# A minibinder against the C-terminal strands of a Clp protease subunit

The target was the proteolytic subunit of the ATP-dependent Clp protease from a protostome animal. The site was its C-terminal stretch, where two strands joined by a loop expose many hydrophobic side chains. All structures and binding effects described here were inferred by computation, not observed in experiments.

Target sequence: MMIARTINKLINSGLHFRRDLHLVPIVVEQTGRGERAYDIFSRLLKERIICLMGPIHDDLSSLVVAQLLFLQAEHSNKPIHMYINSPGGVVTAGLAIYDTMQYVKPPIATWCVGQASSMGSLLLTAGAPGMRYSLPNARIMIHQPSGGAQVIVFLLFIIY

Starting binder, 63 residues: EHSVRVEVKFLSGKIVTLEKEGVQPGEAVAVPMKDGKATVALSKDNIHVYPLKDVDSVTIIVQ

This is the structural model for those sequences.
Amino acid sequence: MMIARTINKLINSGLHFRRDLHLVPIVVEQTGRGERAYDIFSRLLKERIICLMGPIHDDLSSLVVAQLLFLQAEHSNKPIHMYINSPGGVVTAGLAIYDTMQYVKPPIATWCVGQASSMGSLLLTAGAPGMRYSLPNARIMIHQPSGGAQVIVFLLFIIY
Amino acid sequence: EHSVRVEVKFLSGKIVTLEKEGVQPGEAVAVPMKDGKATVALSKDNIHVYPLKDVDSVTIIVQ
């Protein structure tokens, strides 16, 4: 299919990432003038979706902060959606995300997928009141020293 | 039909398990941790309070 041919072209052109880099999936969007390719995360960001997946370290924090600031600049009032699957991580990295979430004007809906533990659960609770969701089979763990934080979880099931 | 299980793990190693069955989409569970208390509010009539100093963690599990 066209996606597979595009990926093969990138690989054959010598776009090899040494070290720890991974190939990012490419998705194709049909337009009135042809096809447009995005990496999957850029395409999701176009829909105001931020994926906070895995341990929170400084690189992930910098990316998420940049995405939050970018989305505010794009539209200062339209909701942002953050999907969280995280065991936590570096406290200062998590607090940088937390503070930025409170700073930006758009309301942020937070969605727990898989787990939200430690700093991950803090970021889940940083979502706007009434806009904090958990998918089925998610786990949210709150432990000290997170004391004084209030966690409100909304259950949302996909019904077909 | 879905349920919510809340596990309160104490510093002693004791675990208390609280459950709410028949959970509908859009229902909420709250675990405020303030004023020296860890409160598990499964509904307005299903509230459990523990001394925060005794609590290690609270885990909310959607099933």

The binder's sixth strand initially paired with the target backbone between N137 and Q144. From its third strand, V31 and M33 rested on target I142. Each variant was compared with the parent, the best design up to that point.

## The paired strands and the binder's core fold

S57->V replaced a sixth-strand serine that lay against target H143. It was predicted to be tolerated, and the parent stayed. Valine reached target M141 as well, but contacts with target F157 were lost elsewhere, which may have offset any gain.

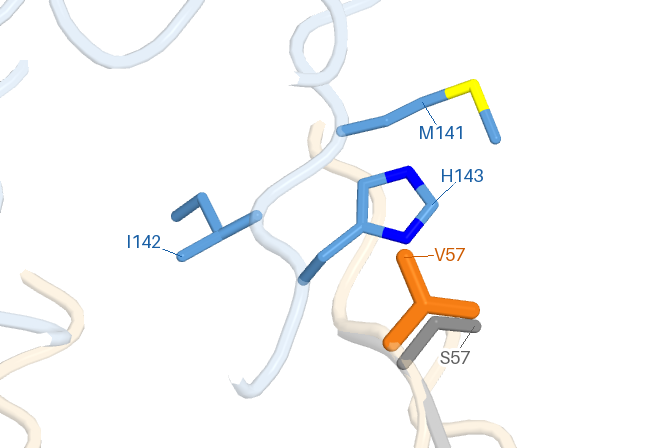
S57->V beside target M141, I142 and H143, with the old side chain gray, the new one orange and target residues blue. Dashes in these pictures mark polar contacts in a single prediction; some don't hold up in repeat predictions, and the text doesn't count them.

E27->W altered a third-strand glutamate that only grazed target L155. Computed binding was essentially unchanged. The tryptophan brushed target L156, F157 and I158, apparently without burying its ring, and was not kept.

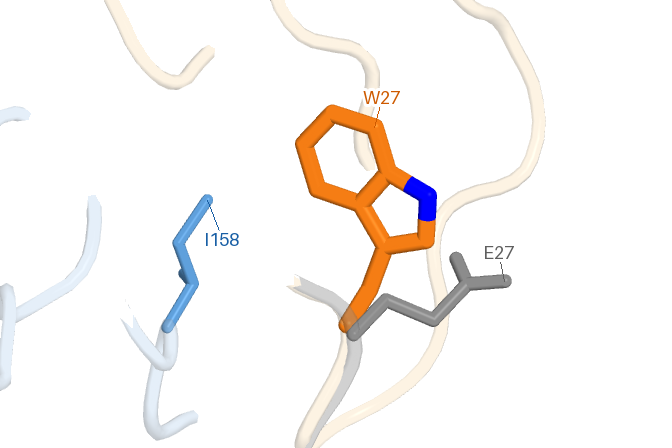
E27->W near target I158, with the old binder overlaid on the new pose.

F10->L changed a first-strand residue with no steady target contact. The variant scored level with the parent and was set aside. Leucine stayed clear of the target too.

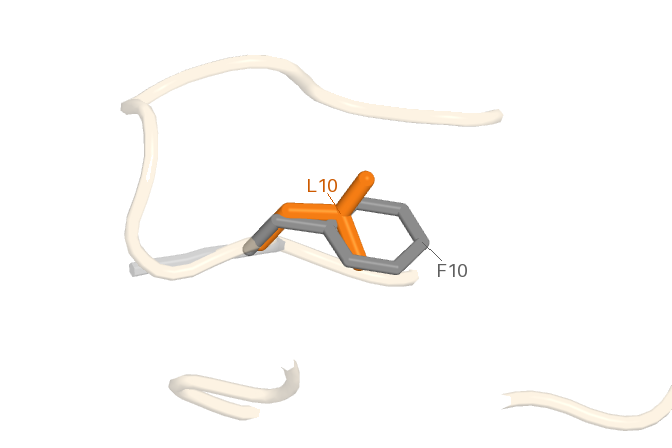
F10->L, with no target residue close enough to draw.

## The binder's N-terminus and third strand

H2->R replaced a loop histidine that sat against target P136 and F157. Predicted binding was stronger, and this became the parent. The pose shifted: arginine lay against target P136 and Y160, while binder V23 and V62 left target F157. Its longer reach may have suited the terminal tyrosine, though the shift makes a single cause hard to assign.

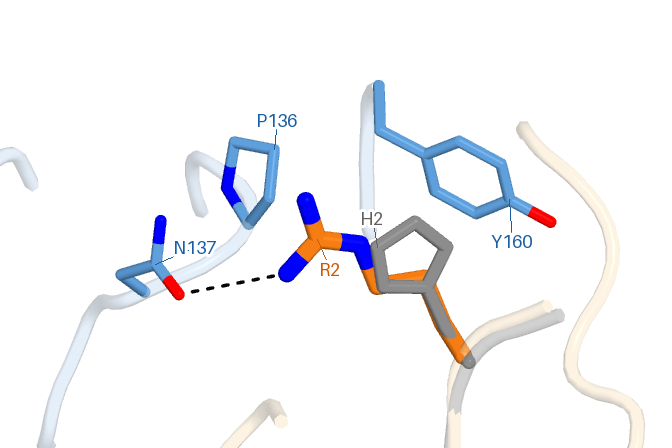
H2->R with target P136, N137 and Y160.

V31->I added a methyl group to a third-strand valine resting on target I142. Computed binding went down. Isoleucine made only glancing contact with target I142 and V151, suggesting that the space fitted valine closely.

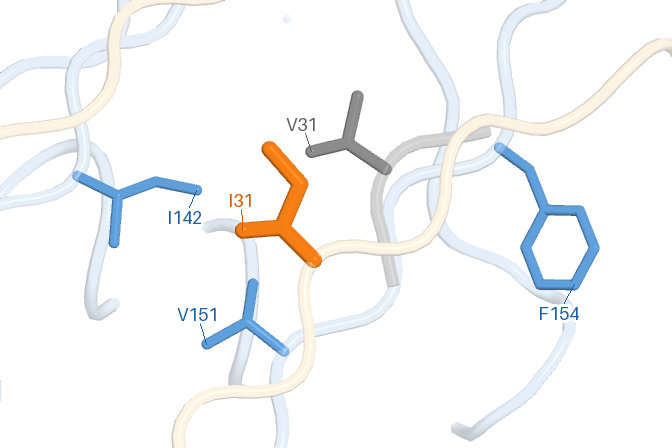
V31->I among target I142, V151 and F154.

K34->E reversed the charge of a third-strand lysine lying against target V151. The substitution was predicted to be tolerated but was not adopted. Glutamate merely skimmed target I152 and F154, so neither the charge nor the original contact seemed essential.

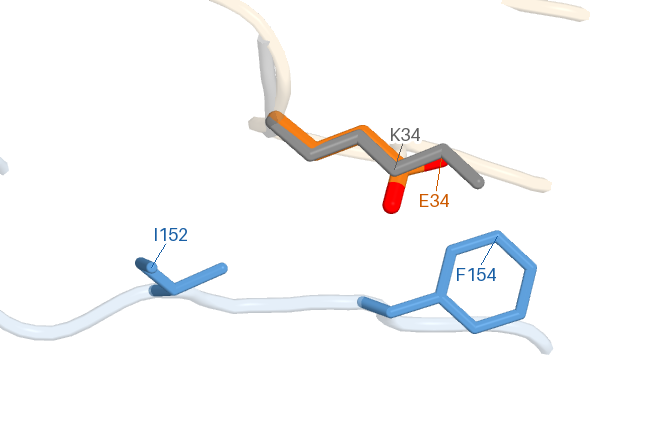
K34->E near target I152 and F154.

R2->K + A28->F + I61->F changed the binder's contacts with target P136 and Y160, with L155 and L156, and with R139, respectively. The variant scored below the parent. Lysine and F61 kept the same partners, while F28 retained only target L156. The added rings may have been too bulky, but no substitution could be singled out.

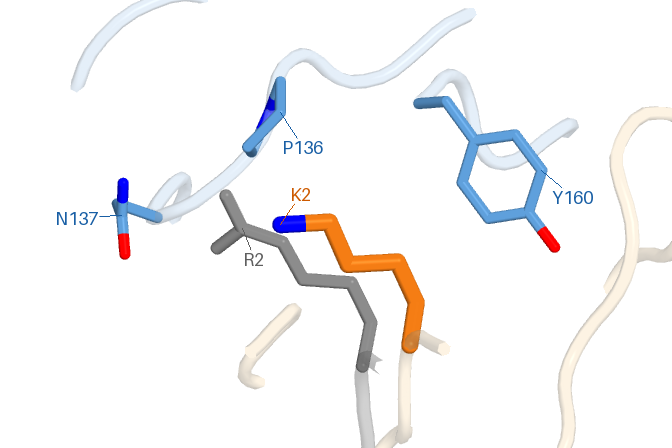
R2->K beside target P136, N137 and Y160.

P32->K replaced a third-strand proline that lightly touched target I152, V153 and F154. This was predicted to be advantageous and was carried forward. Lysine settled against target V153, and binder M33 gained contact with target H143. Proline lacks an amide hydrogen and distorts strands, so removing it probably let this strand lie better along the target.

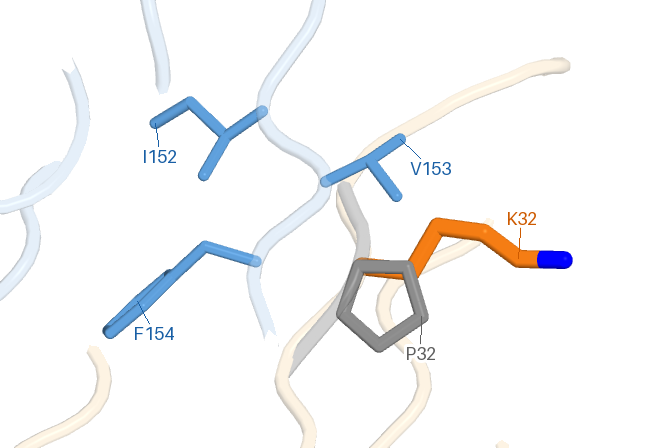
P32->K alongside target I152, V153 and F154.

## The sixth strand and the strand edges

Q24->N + D56->N + I60->R altered a binder loop and the sixth strand. Q24 had grazed target I158 and Y160, and D56 had a backbone hydrogen bond to target Q144. I60 had paired with target I140 while nestling against I140 and L156. Predicted binding was far weaker.

Both backbone pairings survived, but N24 had no steady contact. R60 hydrogen-bonded to the backbone of target L135, P136 and A138 and lost the isoleucine's hydrophobic contacts. Putting a charge in that greasy spot was the likeliest cause, although it was not tested alone.

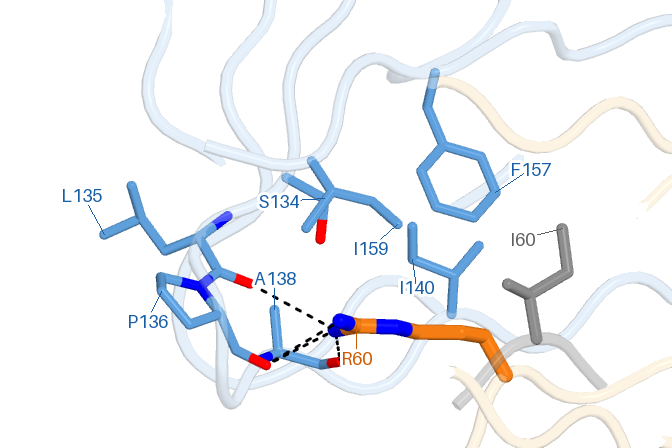
I60->R among target L135, P136, A138, I140 and F157.

E27->D shortened a binder residue whose backbone was now hydrogen-bonded to target I158. Computed binding held steady, and the parent remained. Aspartate kept the bond, as expected for a contact that does not involve the side chain.

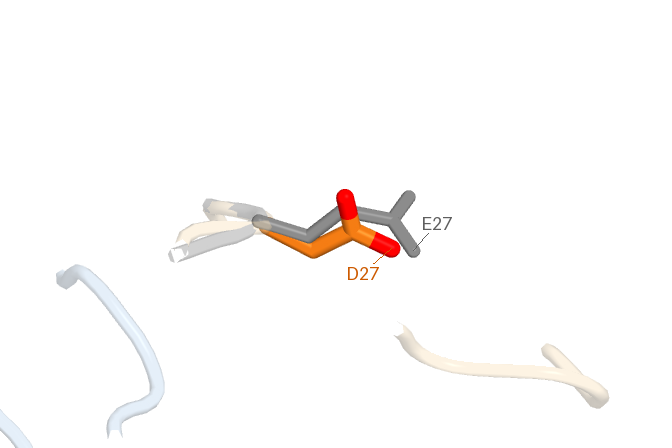
E27->D, with no target residue near enough to be shown.

K32->R exchanged the lysine lying on target V153 for another long, basic residue. It scored alongside the parent and was not retained. Arginine only brushed target I152 and V153, and binder M33 lost target P145. This fitted the idea that being rid of proline mattered more than lysine's particular contact.

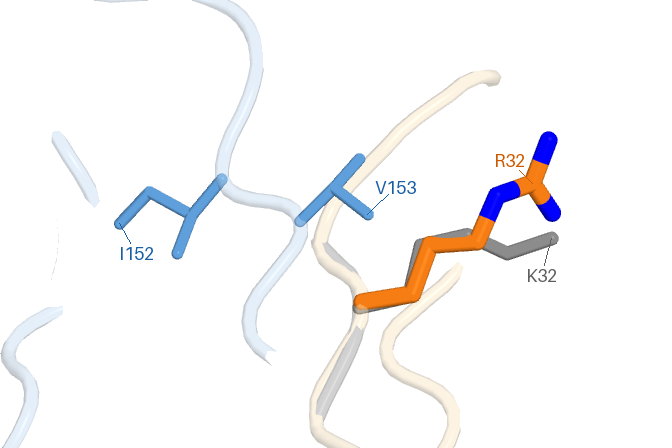
K32->R next to target I152 and V153.

## The loops and the target's C-terminus

L11->K + P25->S + E27->D combined two loop substitutions with the earlier aspartate. In the binder, L11 had no steady target contact, P25 leaned on target Y160, and E27 paired with target I158. Computed binding went up, and all three entered the parent.

Serine stayed against target Y160 and added a hydrogen bond to its backbone, while K11 grazed target Q144 and D27 kept its pairing. Binder V4 and V23 gained side-chain contacts with target I158 and Y160, respectively, though R2 left target P136 and N137. Since E27->D alone had been neutral, the serine's bond was a plausible source of the gain, but lysine or the combination could also have contributed.

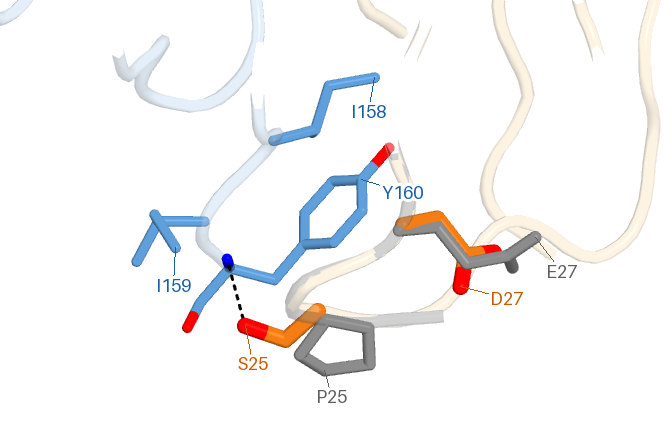
P25->S + E27->D beside target I158, I159 and Y160.

## The faces of the two pairing strands

A30->V enlarged a third-strand alanine in light contact with target F154 and L155. Predicted binding was weaker. Valine just reached target V153, and farther away binder R2, V4 and V23 lost their contacts with target I158 or Y160. The branched side chain may have nudged the target strand out of place.

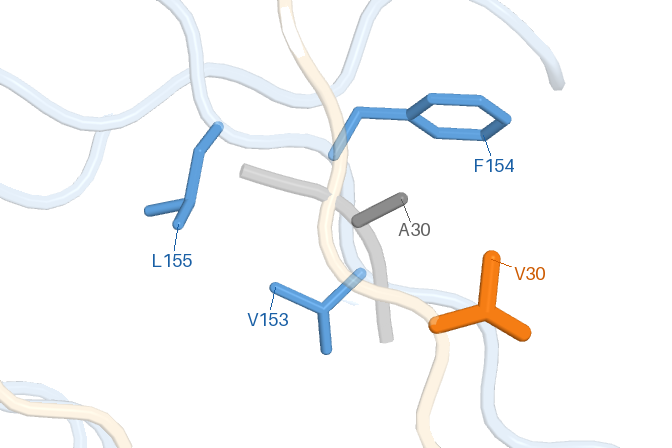
A30->V near target V153, F154 and L155.

A28->N + M33->Q + K53->E made two third-strand residues polar and reversed a loop charge. A28 had rested on target L155 and F157, and K53 had skimmed target Q144. M33 had lain among target I142, Q144, P145 and I152, also pairing with the I152 backbone. The variant scored far below the parent.

N28 lost steady contact, Q33 kept only faint contacts and no backbone pairing, and E53 still skimmed target Q144. The loss of hydrophobic packing probably explained the drop, though the shares could not be separated.

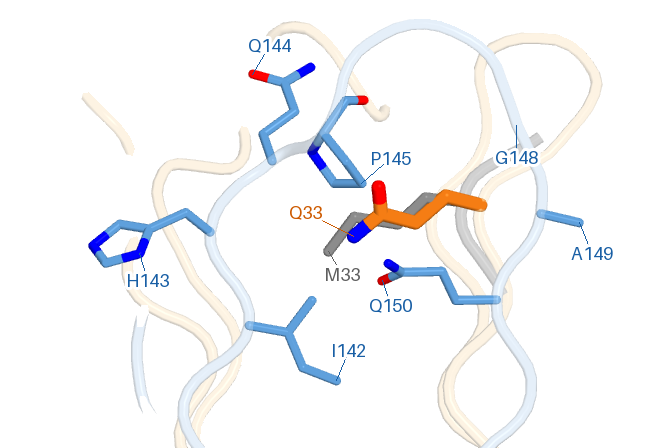
M33->Q near target I142, Q144, P145 and Q150.

S3->E + K34->I + I61->Q changed binder residues that had, respectively, grazed target Y160, lain on target V151 and rested against target R139. The combination was predicted to be damaging. E3 had no steady contact, I34 kept target V151, and Q61 kept target R139 while adding a hydrogen bond to the target A138 backbone. Binder V4 lost target I158 and S57 lost target M141, but the contacts did not reveal which substitution was responsible.

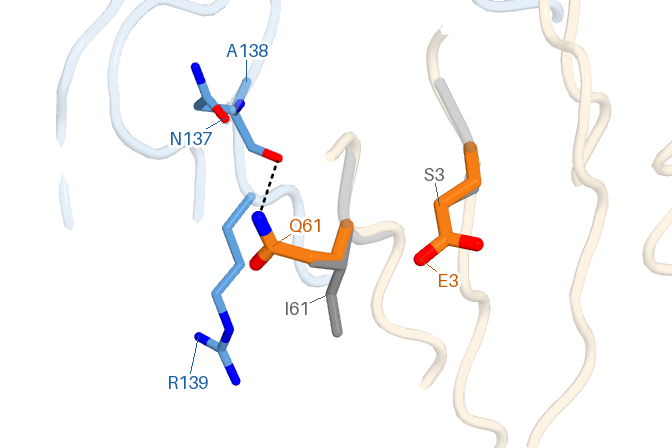
I61->Q + S3->E, with target N137, A138 and R139.

T59->F put a ring in place of the sixth-strand threonine lying against target M141. Computed binding fell sharply. Phenylalanine still touched target M141, but binder Q63 lost its backbone bond to target Y160, and V23 traded side-chain contact with that tyrosine for a backbone bond. The ring may have crowded the paired strands, although the local contacts did not show this.

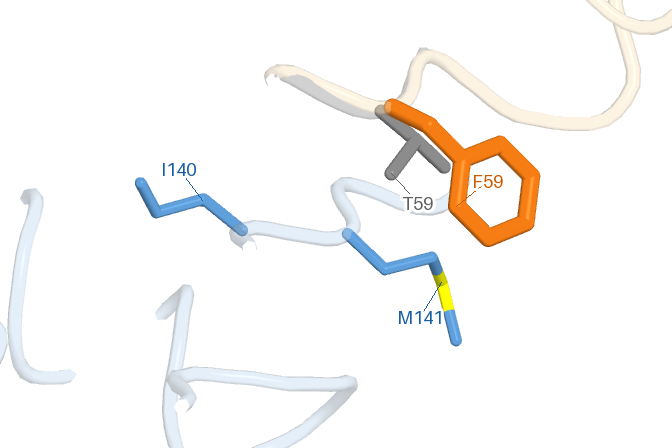
T59->F against target I140 and M141.

## What the target wants from a binder

The best design carried H2->R + L11->K + P25->S + E27->D + P32->K. It scored far above the start, with a confidently predicted interface.

Final binder: ERSVRVEVKFKSGKIVTLEKEGVQSGDAVAVKMKDGKATVALSKDNIHVYPLKDVDSVTIIVQ

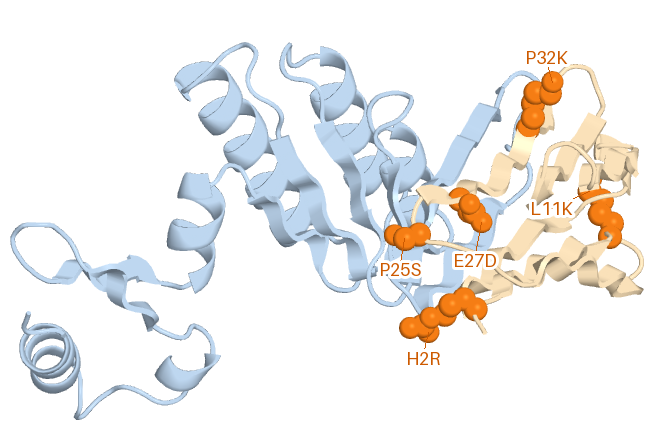
The final complex, with the target pale blue, the binder pale orange and the side chains that differ from the start as orange spheres.

The predictions favored backbone pairing along both target strands: the binder's sixth strand with target N137 to Q144, and its third strand with target I152 to I158. Hydrophobic side chains appeared to secure this arrangement. Binder V31 and M33 covered target I142, and I60 met target I140 and L156. At the target's end, the preferred design placed R2, V23 and S25 against Y160, with the serine bonded to its backbone.

The predictions also favored lysine or arginine over proline at binder position 32, and compact residues at 30, 31 and 59, where each enlargement tried lowered computed binding. Positions 10, 27, 34 and 57 accepted the single substitutions tried. Polar or charged residues at 28, 33 and 60 looked best avoided, although that evidence came only from combined substitutions.